A phenylalanine sat in a loop of our target, just along the chain from a lysine and a pair of arginines: an oily ring beside a cluster of positive charge. The target was a bacterial MazF family transcriptional regulator, and the binder was a nanobody. Every structure and every effect on binding here was a prediction model's educated guess, and none was measured.

The target's sequence was: MGTPAAGSVVLVPFPFSDLSQSKRRPAVVLAEAGRGDWILCQITSKAYADSRAVLLTDDDFECGSLRIESHARPAKLFTAHEGLFISEPGVLTAASLKRIRDTVVTVIQGKP

The nanobody started as: QVQLQESGGGLVQAGGSLRLSCATSTHLLSLYAVAWFRQAPGKEREFVAVLRLDEDSTDYANSVKNRFTISRDNAKNTVYLQMNSLKPEDTAVYYCAARNDFGDTKRPSSYDNWGQGTQVTVSS

The two are predicted to dock like this:
């Protein structure tokens, strides 16, 4: 996999409870956290009644695709080292990345 | 990788019911989706129903909606297809399929893990 950048959509491992297995789920890379660590936002297929969820369709990708309607979850942030990134299904447009980042900022500021 | 085994097929009169089972070799919660497809003689495999495990959601082909119900038993690592009000056009080999990763859940080409199939025959 190439060098990650903000706007990259990556598959990351999520461990199963016994740590013997994991599942691979998408996330959007939002920002550097230093030393190969990145801040990411979880992507799910449902919004889960989350009013802050940002809809992603093929039109939101500069290249690649997740091949189904998806939702970035601005309140579902996490940090991960780039060594955990399994693959890169696509890259978001600058506009779509901005929408997600702006919503994340709103969440962090405690705004409705 | 993931081994799937269907059971519960057979011969049934129109209007009758059957329950199919799909046993998996792994924990269901490690999978993204488990789906049922069917193939009638001379036709391509077609989507029947899917259980999306991350979302705890289901979806059905229009031809089976309100007659078929997909469900699961996590303790047994088994997915079920309850088929009610069966019609002769439901006659087919029924296959379960599973995928580990996020993605499309309704196309046969999106699944790499398949069972051997179980025959369902609905007589008029």
């Amino acid at each position: 996999m190439g060098t990650p950048a903000a706007g990259s959509v990556v598959l990351v491992p999520f461990p199963f409870s016994d740590l013997s297995q994991s599942k691979r789920r998408p996330a959007v890379v939002l920002a550097e956290a230093g030393r190969g660590d990145w801040i990411l936002c979880q992507i799910t297929s449902k919004a889960y009644a989350d009013s802050r969820a940002v809809l992603l369709t093929d039109d939101d990708f500069e290249c690649g695709s997740l091949r189904i309607e998806s939702h970035a979850r601005p309140a579902k942030l996490f940090t991960a080292h780039e060594g955990l990134f399994i693959s890169e299904p696509g890259v978001l447009t600058a506009a779509s990345l901005k929408r997600i980042r702006d919503t994340v900022v709103t969440v962090i500021q405690g705004k409705p | 990788q993931v081994q799937l085994q269907e059971s519960g097929g057979g011969l049934v009169q129109a209007g009758g019911s059957l329950r199919l089972s799909c046993a998996t070799s792994t924990h269901l919660l490690s999978l993204y989706a488990v789906a049922w497809f069917r193939q009638a003689p001379g036709k391509e495999r077609e989507f029947v129903a899917v259980l999306r495990l991350d979302e705890d959601s289901t979806d059905y082909a229009n031809s089976v909606k309100n007659r078929f119900t997909i469900s699961r038993d996590n303790a047994k690592n088994t997915v079920y297809l309850q088929m009610n009000s069966l019609k002769p056009e439901d006659t087919a080999v029924y296959y379960c399929a599973a995928r580990n990763d996020f993605g499309d859940t309704k196309r046969p080409s999106s699944y790499d893990n398949w069972g051997q199939g179980t025959q369902v025959t609905v007589s008029s």

Numbering ran sequentially along each chain, without an antibody numbering scheme. The model could not place the starting nanobody on the target with any certainty.

We began in the binder's CDR3, with F to S at position 102 and G to R at position 103, neither of which had known contacts. This candidate ranked lower than the start. Its placement stayed uncertain, so there was no interface to explain why.

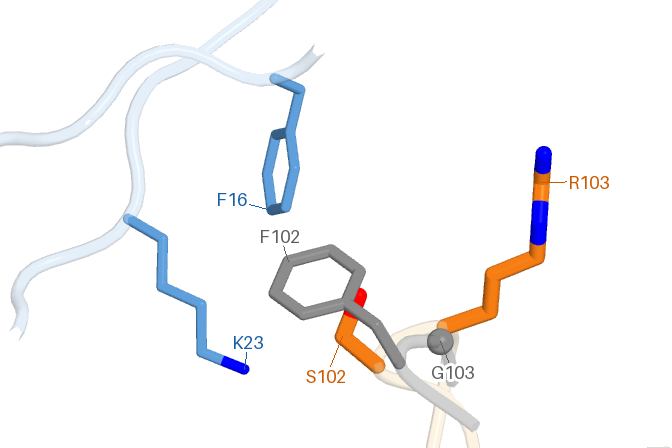
The replacements at positions 102 and 103 near target F16 and K23, with the old binder laid onto the new pose, old side chains gray, new ones orange and target residues blue. Here and below, any dashes link polar atoms that lie close in one sampled model; the text goes by what most predictions agree on, which may be fewer bonds.

In CDR1 came S to N at position 30, where the serine had no established partner. The replacement was predicted to be deleterious. The longer polar side chain left the binding mode unresolved.

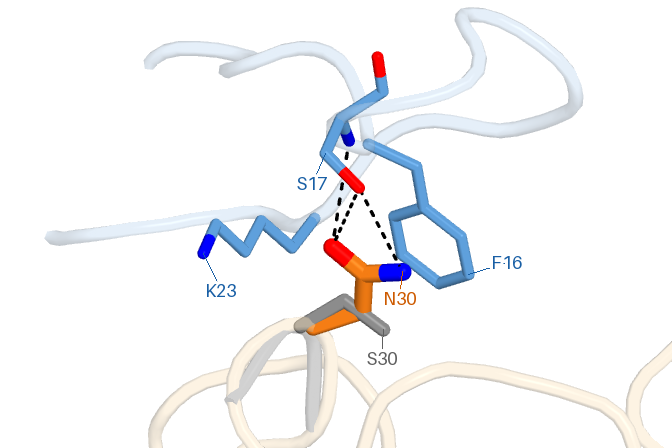
S to N at position 30 near target F16, S17 and K23, with the old binder laid onto the new pose.

Nearby, Y to L at position 32 exchanged an aromatic ring, also without known contacts, for a branched aliphatic group. Predicted binding was weaker, and again no reliable structure offered a reason.

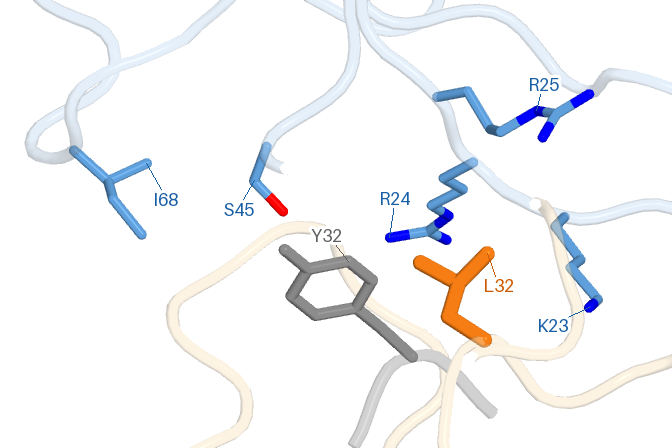
Y to L at position 32, with target R24, R25 and S45.

The next candidate combined H to W at position 27 with E to Y at position 55, in CDR2. Neither old residue could be assigned a partner. The pair ranked lower, and the added aromatic bulk did nothing to settle the nanobody's placement.

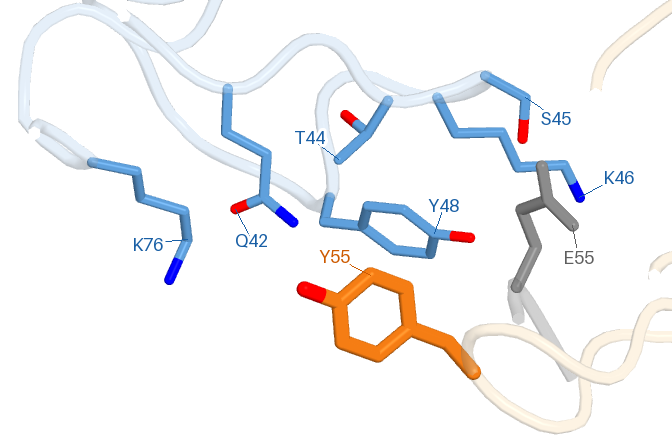
E to Y at position 55, with target S45, K46 and Y48.

Back in CDR3, F to Y at position 102 added just a hydroxyl to a ring with no defined contacts. This was predicted to stabilize the complex, and it became the best design so far. A credible interface appeared, with the tyrosine nestled against the target's P26, T44, S45, L66 and I68. It hydrogen bonded to the target's S70 and to the backbone of T44 and S45. The likely lesson was that this partly greasy pocket needed a ring with a polar tip to fix it in place.

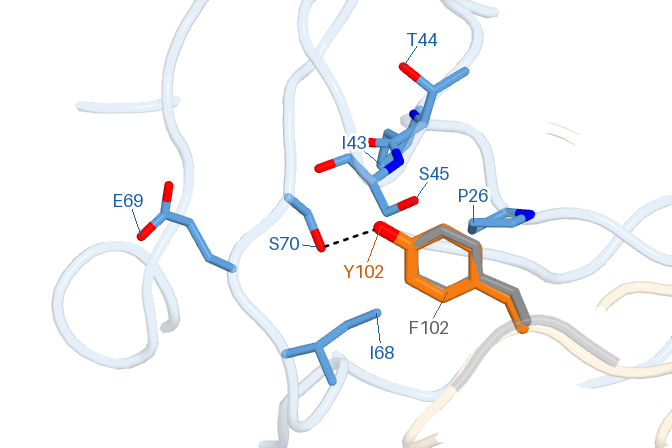
F to Y at position 102, with target P26, T44, S45, I68 and S70.

On that design, Y to I at position 102 was paired with D to E at position 104. The tyrosine had occupied the pocket, while the aspartate only grazed the target's I68. The candidate ranked far lower, and the model lost track of the pose. Isoleucine lacked both ring and hydroxyl, a plausible cause, although the glutamate may have contributed.

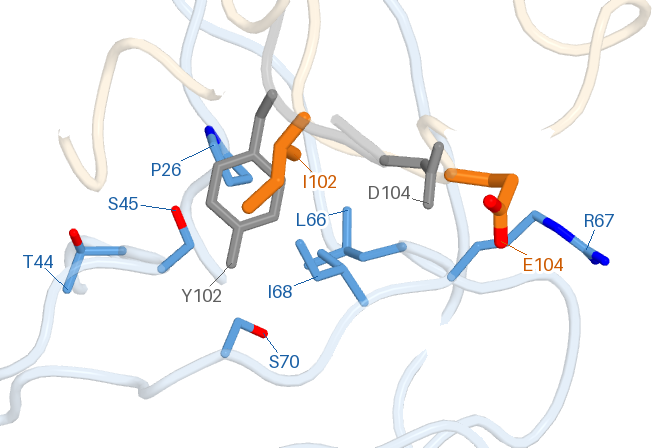
Y to I at position 102 and D to E at position 104, with target P26, R67, I68 and S70.

Then came D to P at position 104, changing only that aspartate at the edge of the target's I68. Predicted binding was stronger, and we kept the proline. It rested against the target's R67 and I68. Its nonpolar ring probably suited that surface better than a carboxylate, and it may also have stiffened CDR3.

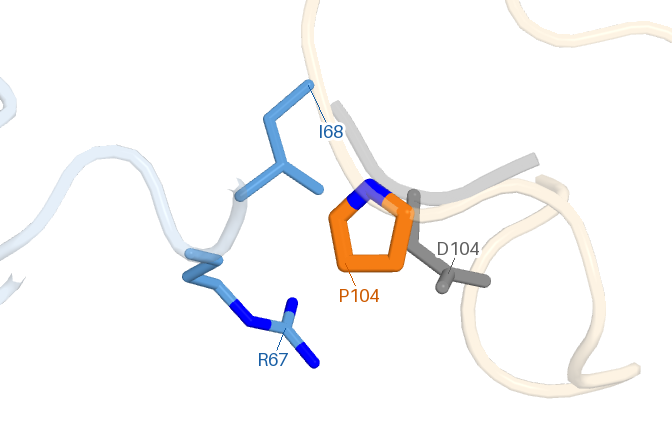
D to P at position 104, with target R67 and I68.

In CDR2, S to H at position 57 enlarged a residue that just brushed the target's K46. The replacement was predicted to be deleterious. The histidine did lean on K46, and the binder's E55 gained contacts with the target's S45 backbone and Y48, but the binder's L29 came away from the target's F16. Gains in one loop had apparently cost something in another.

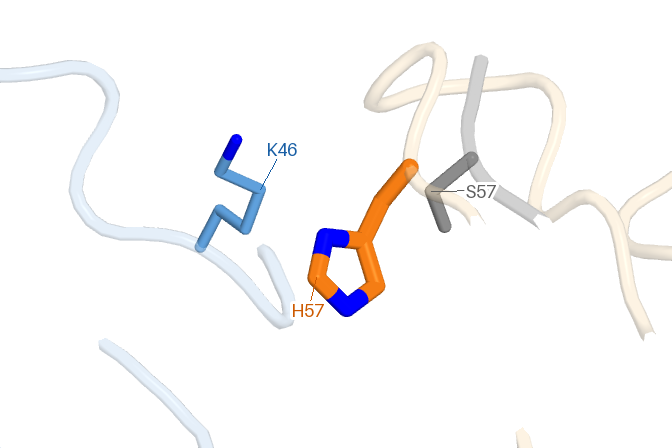
S to H at position 57, with target K46.

Another candidate joined D to S at position 54 with Y to F at position 102. The aspartate had formed salt bridges with the target's K23 and R25 and a backbone hydrogen bond to its Y48, while the tyrosine held the pocket. Predicted binding was much weaker, and no dependable pose remained. Losing the hydroxyl undid the earlier gain, but the missing charge could have mattered too.

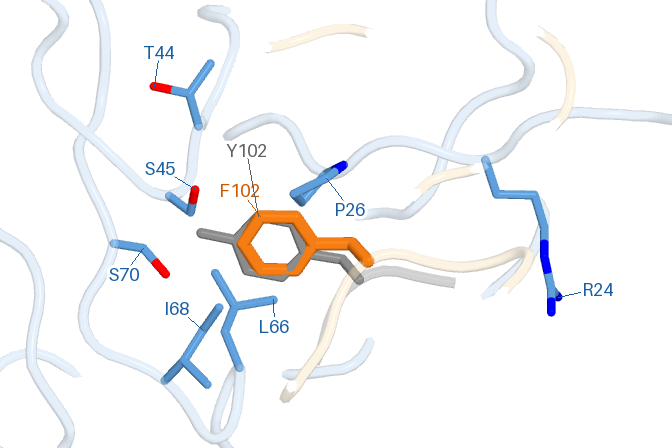
Y to F at position 102, with target P26, T44, S45 and S70.

With E to M at position 55, we changed a glutamate that hydrogen bonded to the target's S45 and lay along S45 and K46. This was predicted to destabilize the complex greatly. The nanobody could no longer be placed, perhaps because in this setting it depended on that polar contact.

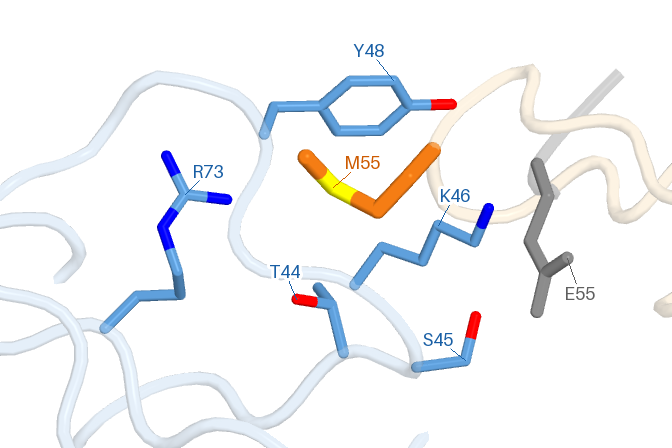
E to M at position 55, with target S45, K46 and Y48.

We returned to CDR3 for Y to R at position 102 and P to Y at position 104. These residues had filled the pocket and covered the target's R67 and I68, respectively. The candidate fell far down the ranking, without a trustworthy interface. A flexible cation was probably a poor substitute for the ring, though the loss of proline could not be judged separately.

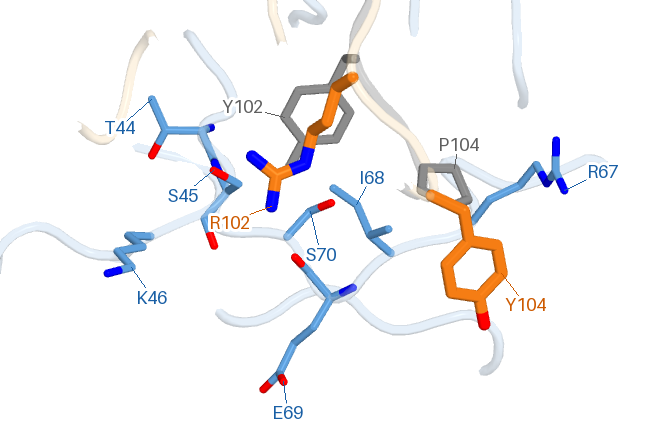
Y to R at position 102 and P to Y at position 104, overlaid on the earlier pose, with target S45, R67, I68 and S70.

Next, S to I at position 30 came together with E to M at position 55. The serine had skimmed the target's Q21, S22, K23 and R25, and the glutamate had its hydrogen bond to S45. The combination was predicted to be beneficial, and both replacements were carried forward. The isoleucine settled against the target's F16, Q21 and S22, and the methionine against T44, K46 and Y48. The binder's D54 lost its salt bridge to the target's K23 but took up hydrogen bonds to S45, while the binder's Y32 let go of R25 and S45. Since methionine alone had fared so poorly, the isoleucine presumably supplied a hold that made it acceptable, although isoleucine was never tried alone.

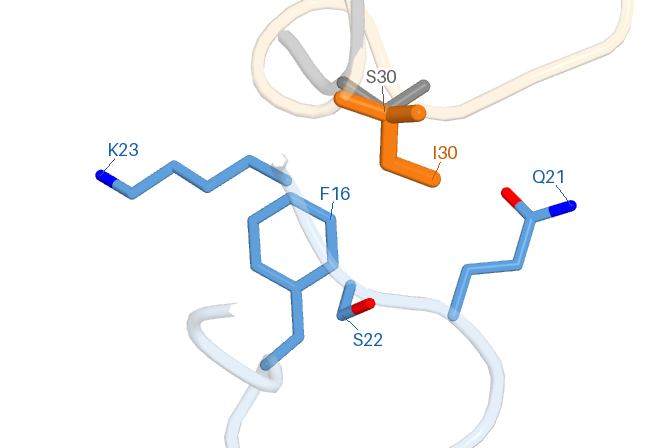
S to I at position 30, with target F16, Q21, S22 and K23.

G to R at position 103 now came by itself, at a glycine in glancing contact with the target's L66 and I68. The predicted effect was strongly deleterious, and the pose became uncertain. A long charged side chain may not have fitted beside those hydrophobic residues, or the loop may have needed glycine's backbone freedom.

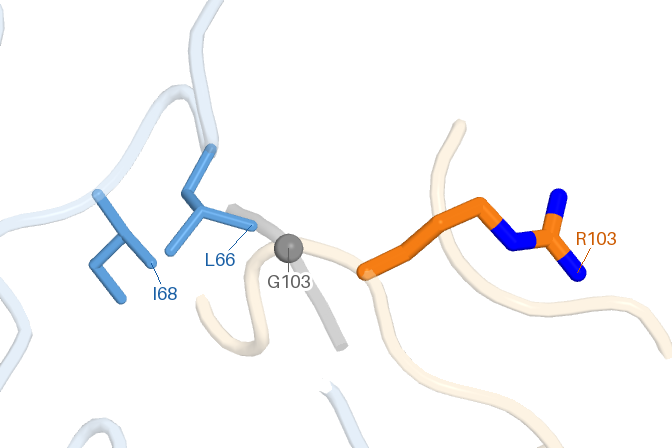
G to R at position 103, with target L66 and I68.

S to H at position 57 came up again, with the serine now sitting against the target's K46. It ranked far below the best design so far, and this time the model could not settle on a complex. Both results suggested that the position had little tolerance for a bulky ring.

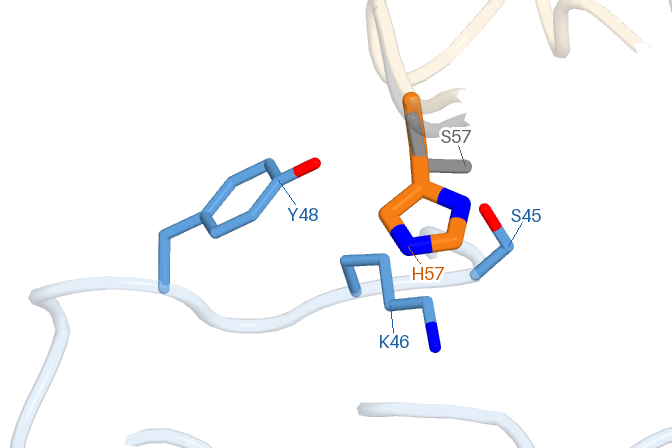
S to H at position 57, overlaid on the earlier pose, with target S45, K46 and Y48.

Then D to R at position 54 accompanied G to Y at position 103. The aspartate had lain against the target's R25 and hydrogen bonded to S45, and the glycine had bordered L66 and I68. Together they were predicted to destabilize the complex severely, leaving no clear binding mode. Either charge repulsion near the target's R25 or crowding in CDR3 could have been responsible.

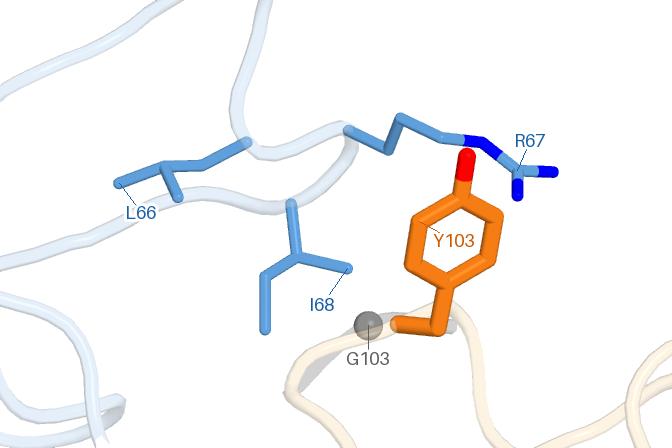
G to Y at position 103, overlaid on the earlier pose, with target L66, R67 and I68.

In CDR1, L to D at position 31 altered a residue whose contact was a backbone hydrogen bond to the target's R25. Predicted binding dropped sharply, and the placement became unreliable. Aspartate had the same backbone to offer, so the contacts did not explain this. Perhaps the leucine helped to shape its own loop.

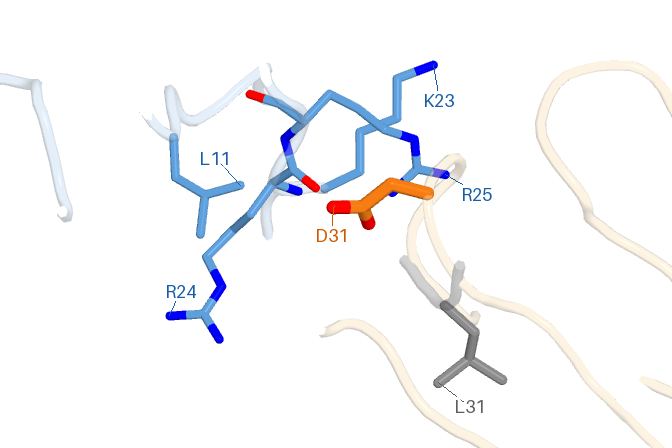
L to D at position 31, overlaid on the earlier pose, with target K23, R24 and R25.

A further candidate carried L to Y at position 29 and R to E at position 52. The leucine had touched the target's F16 and made a backbone hydrogen bond to R25, while the arginine scarcely reached S45. This one ranked higher and became the best design so far. The tyrosine lay against the target's P15, F16 and K23 and hydrogen bonded to the backbone of F14 and P15. The glutamate took over hydrogen bonding to the target's S45 from the binder's D54, which regained salt bridges to K23 and R25, and the binder's Y32 returned to R25. Both an anchored ring and a more negative CDR2 made chemical sense here, but neither could claim the credit alone.

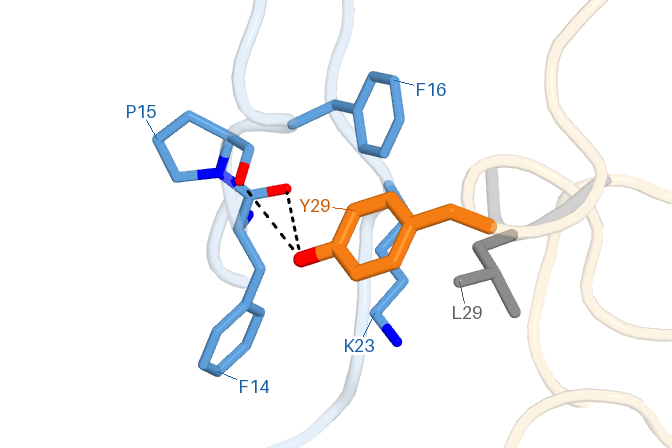
L to Y at position 29, with target F14, P15, F16 and K23.

T to I at position 26 was then combined with L to E at position 31. The threonine had hydrogen bonded to the target's Q21, and the leucine's backbone to R25. The pair was predicted to be highly deleterious. The glutamate kept the backbone bond, but the isoleucine made only slight contact with Q21. The binder's H27 also left the target's F16, and its Y29 lost the bonds to the target's backbone. Either replacement might have shifted CDR1 out of position.

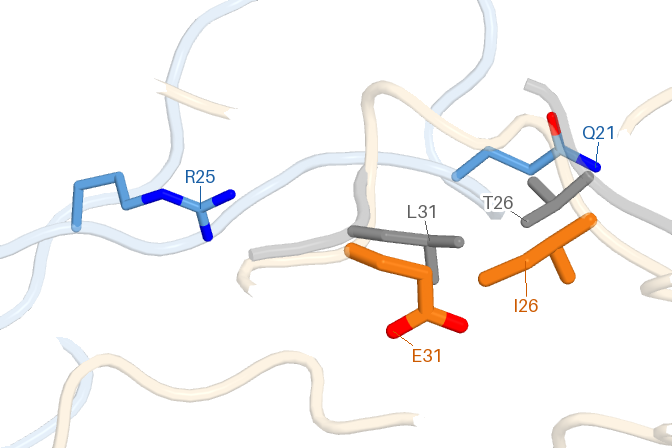
T to I at position 26 and L to E at position 31, with target Q21 and R25.

Y to N at position 29 and Y to D at position 102 shortened the tyrosines that met the target at F16 and in the pocket by S70. The candidate ranked far lower, with no convincing pose. Small polar groups probably could not match the rings' surface or reach, though their separate costs stayed unknown.

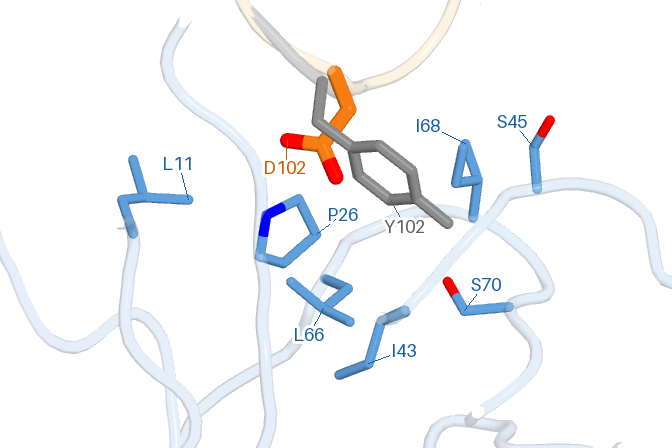
Y to D at position 102, overlaid on the earlier pose, with target P26, S45, I68 and S70.

The best design overall therefore carried the replacements Y29, I30, E52, M55, Y102 and P104. It ranked far above the start, and its predicted interface was a confident one.

Its sequence was: QVQLQESGGGLVQAGGSLRLSCATSTHLYILYAVAWFRQAPGKEREFVAVLELDMDSTDYANSVKNRFTISRDNAKNTVYLQMNSLKPEDTAVYYCAARNDYGPTKRPSSYDNWGQGTQVTVSS

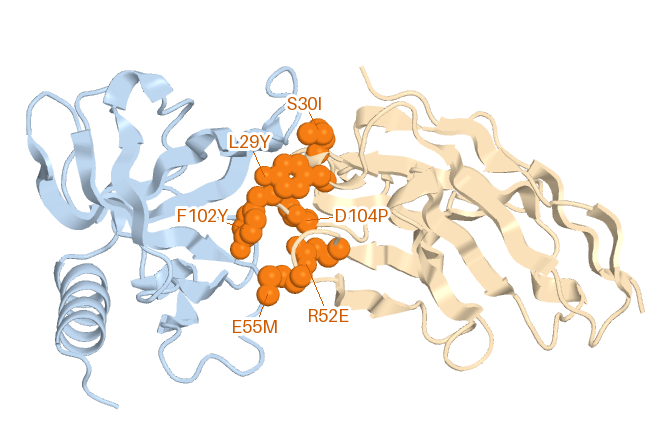
The final complex, with the target pale blue, the binder pale orange and side chains that differ from the start as orange spheres.

So what did this target want? Above all, the predictions favored tyrosine at binder position 102, with its ring among the target's P26, L66 and I68 and its hydroxyl available for hydrogen bonds. Beside it, they favored glycine at 103 and proline at 104. At the target's F16 loop, they favored tyrosine at binder position 29, as part of a pair with glutamate at 52. Hydrophobic isoleucine at 30 and methionine at 55 were likewise favored together. The target's basic K23, R24 and R25 were met by the binder's acidic D54 and D101, though the latter was never varied.

The predictions argued against giving up the tyrosine at binder position 102, adding bulk at 57 or 103, putting an acid at 31, or using methionine at 55 without isoleucine at 30. Candidates that gave up the binder's D54 or T26 also ranked far lower, although always with another replacement present. The overall picture was of rings anchored by hydrogen bonds, with acidic side chains facing the target's positive charge.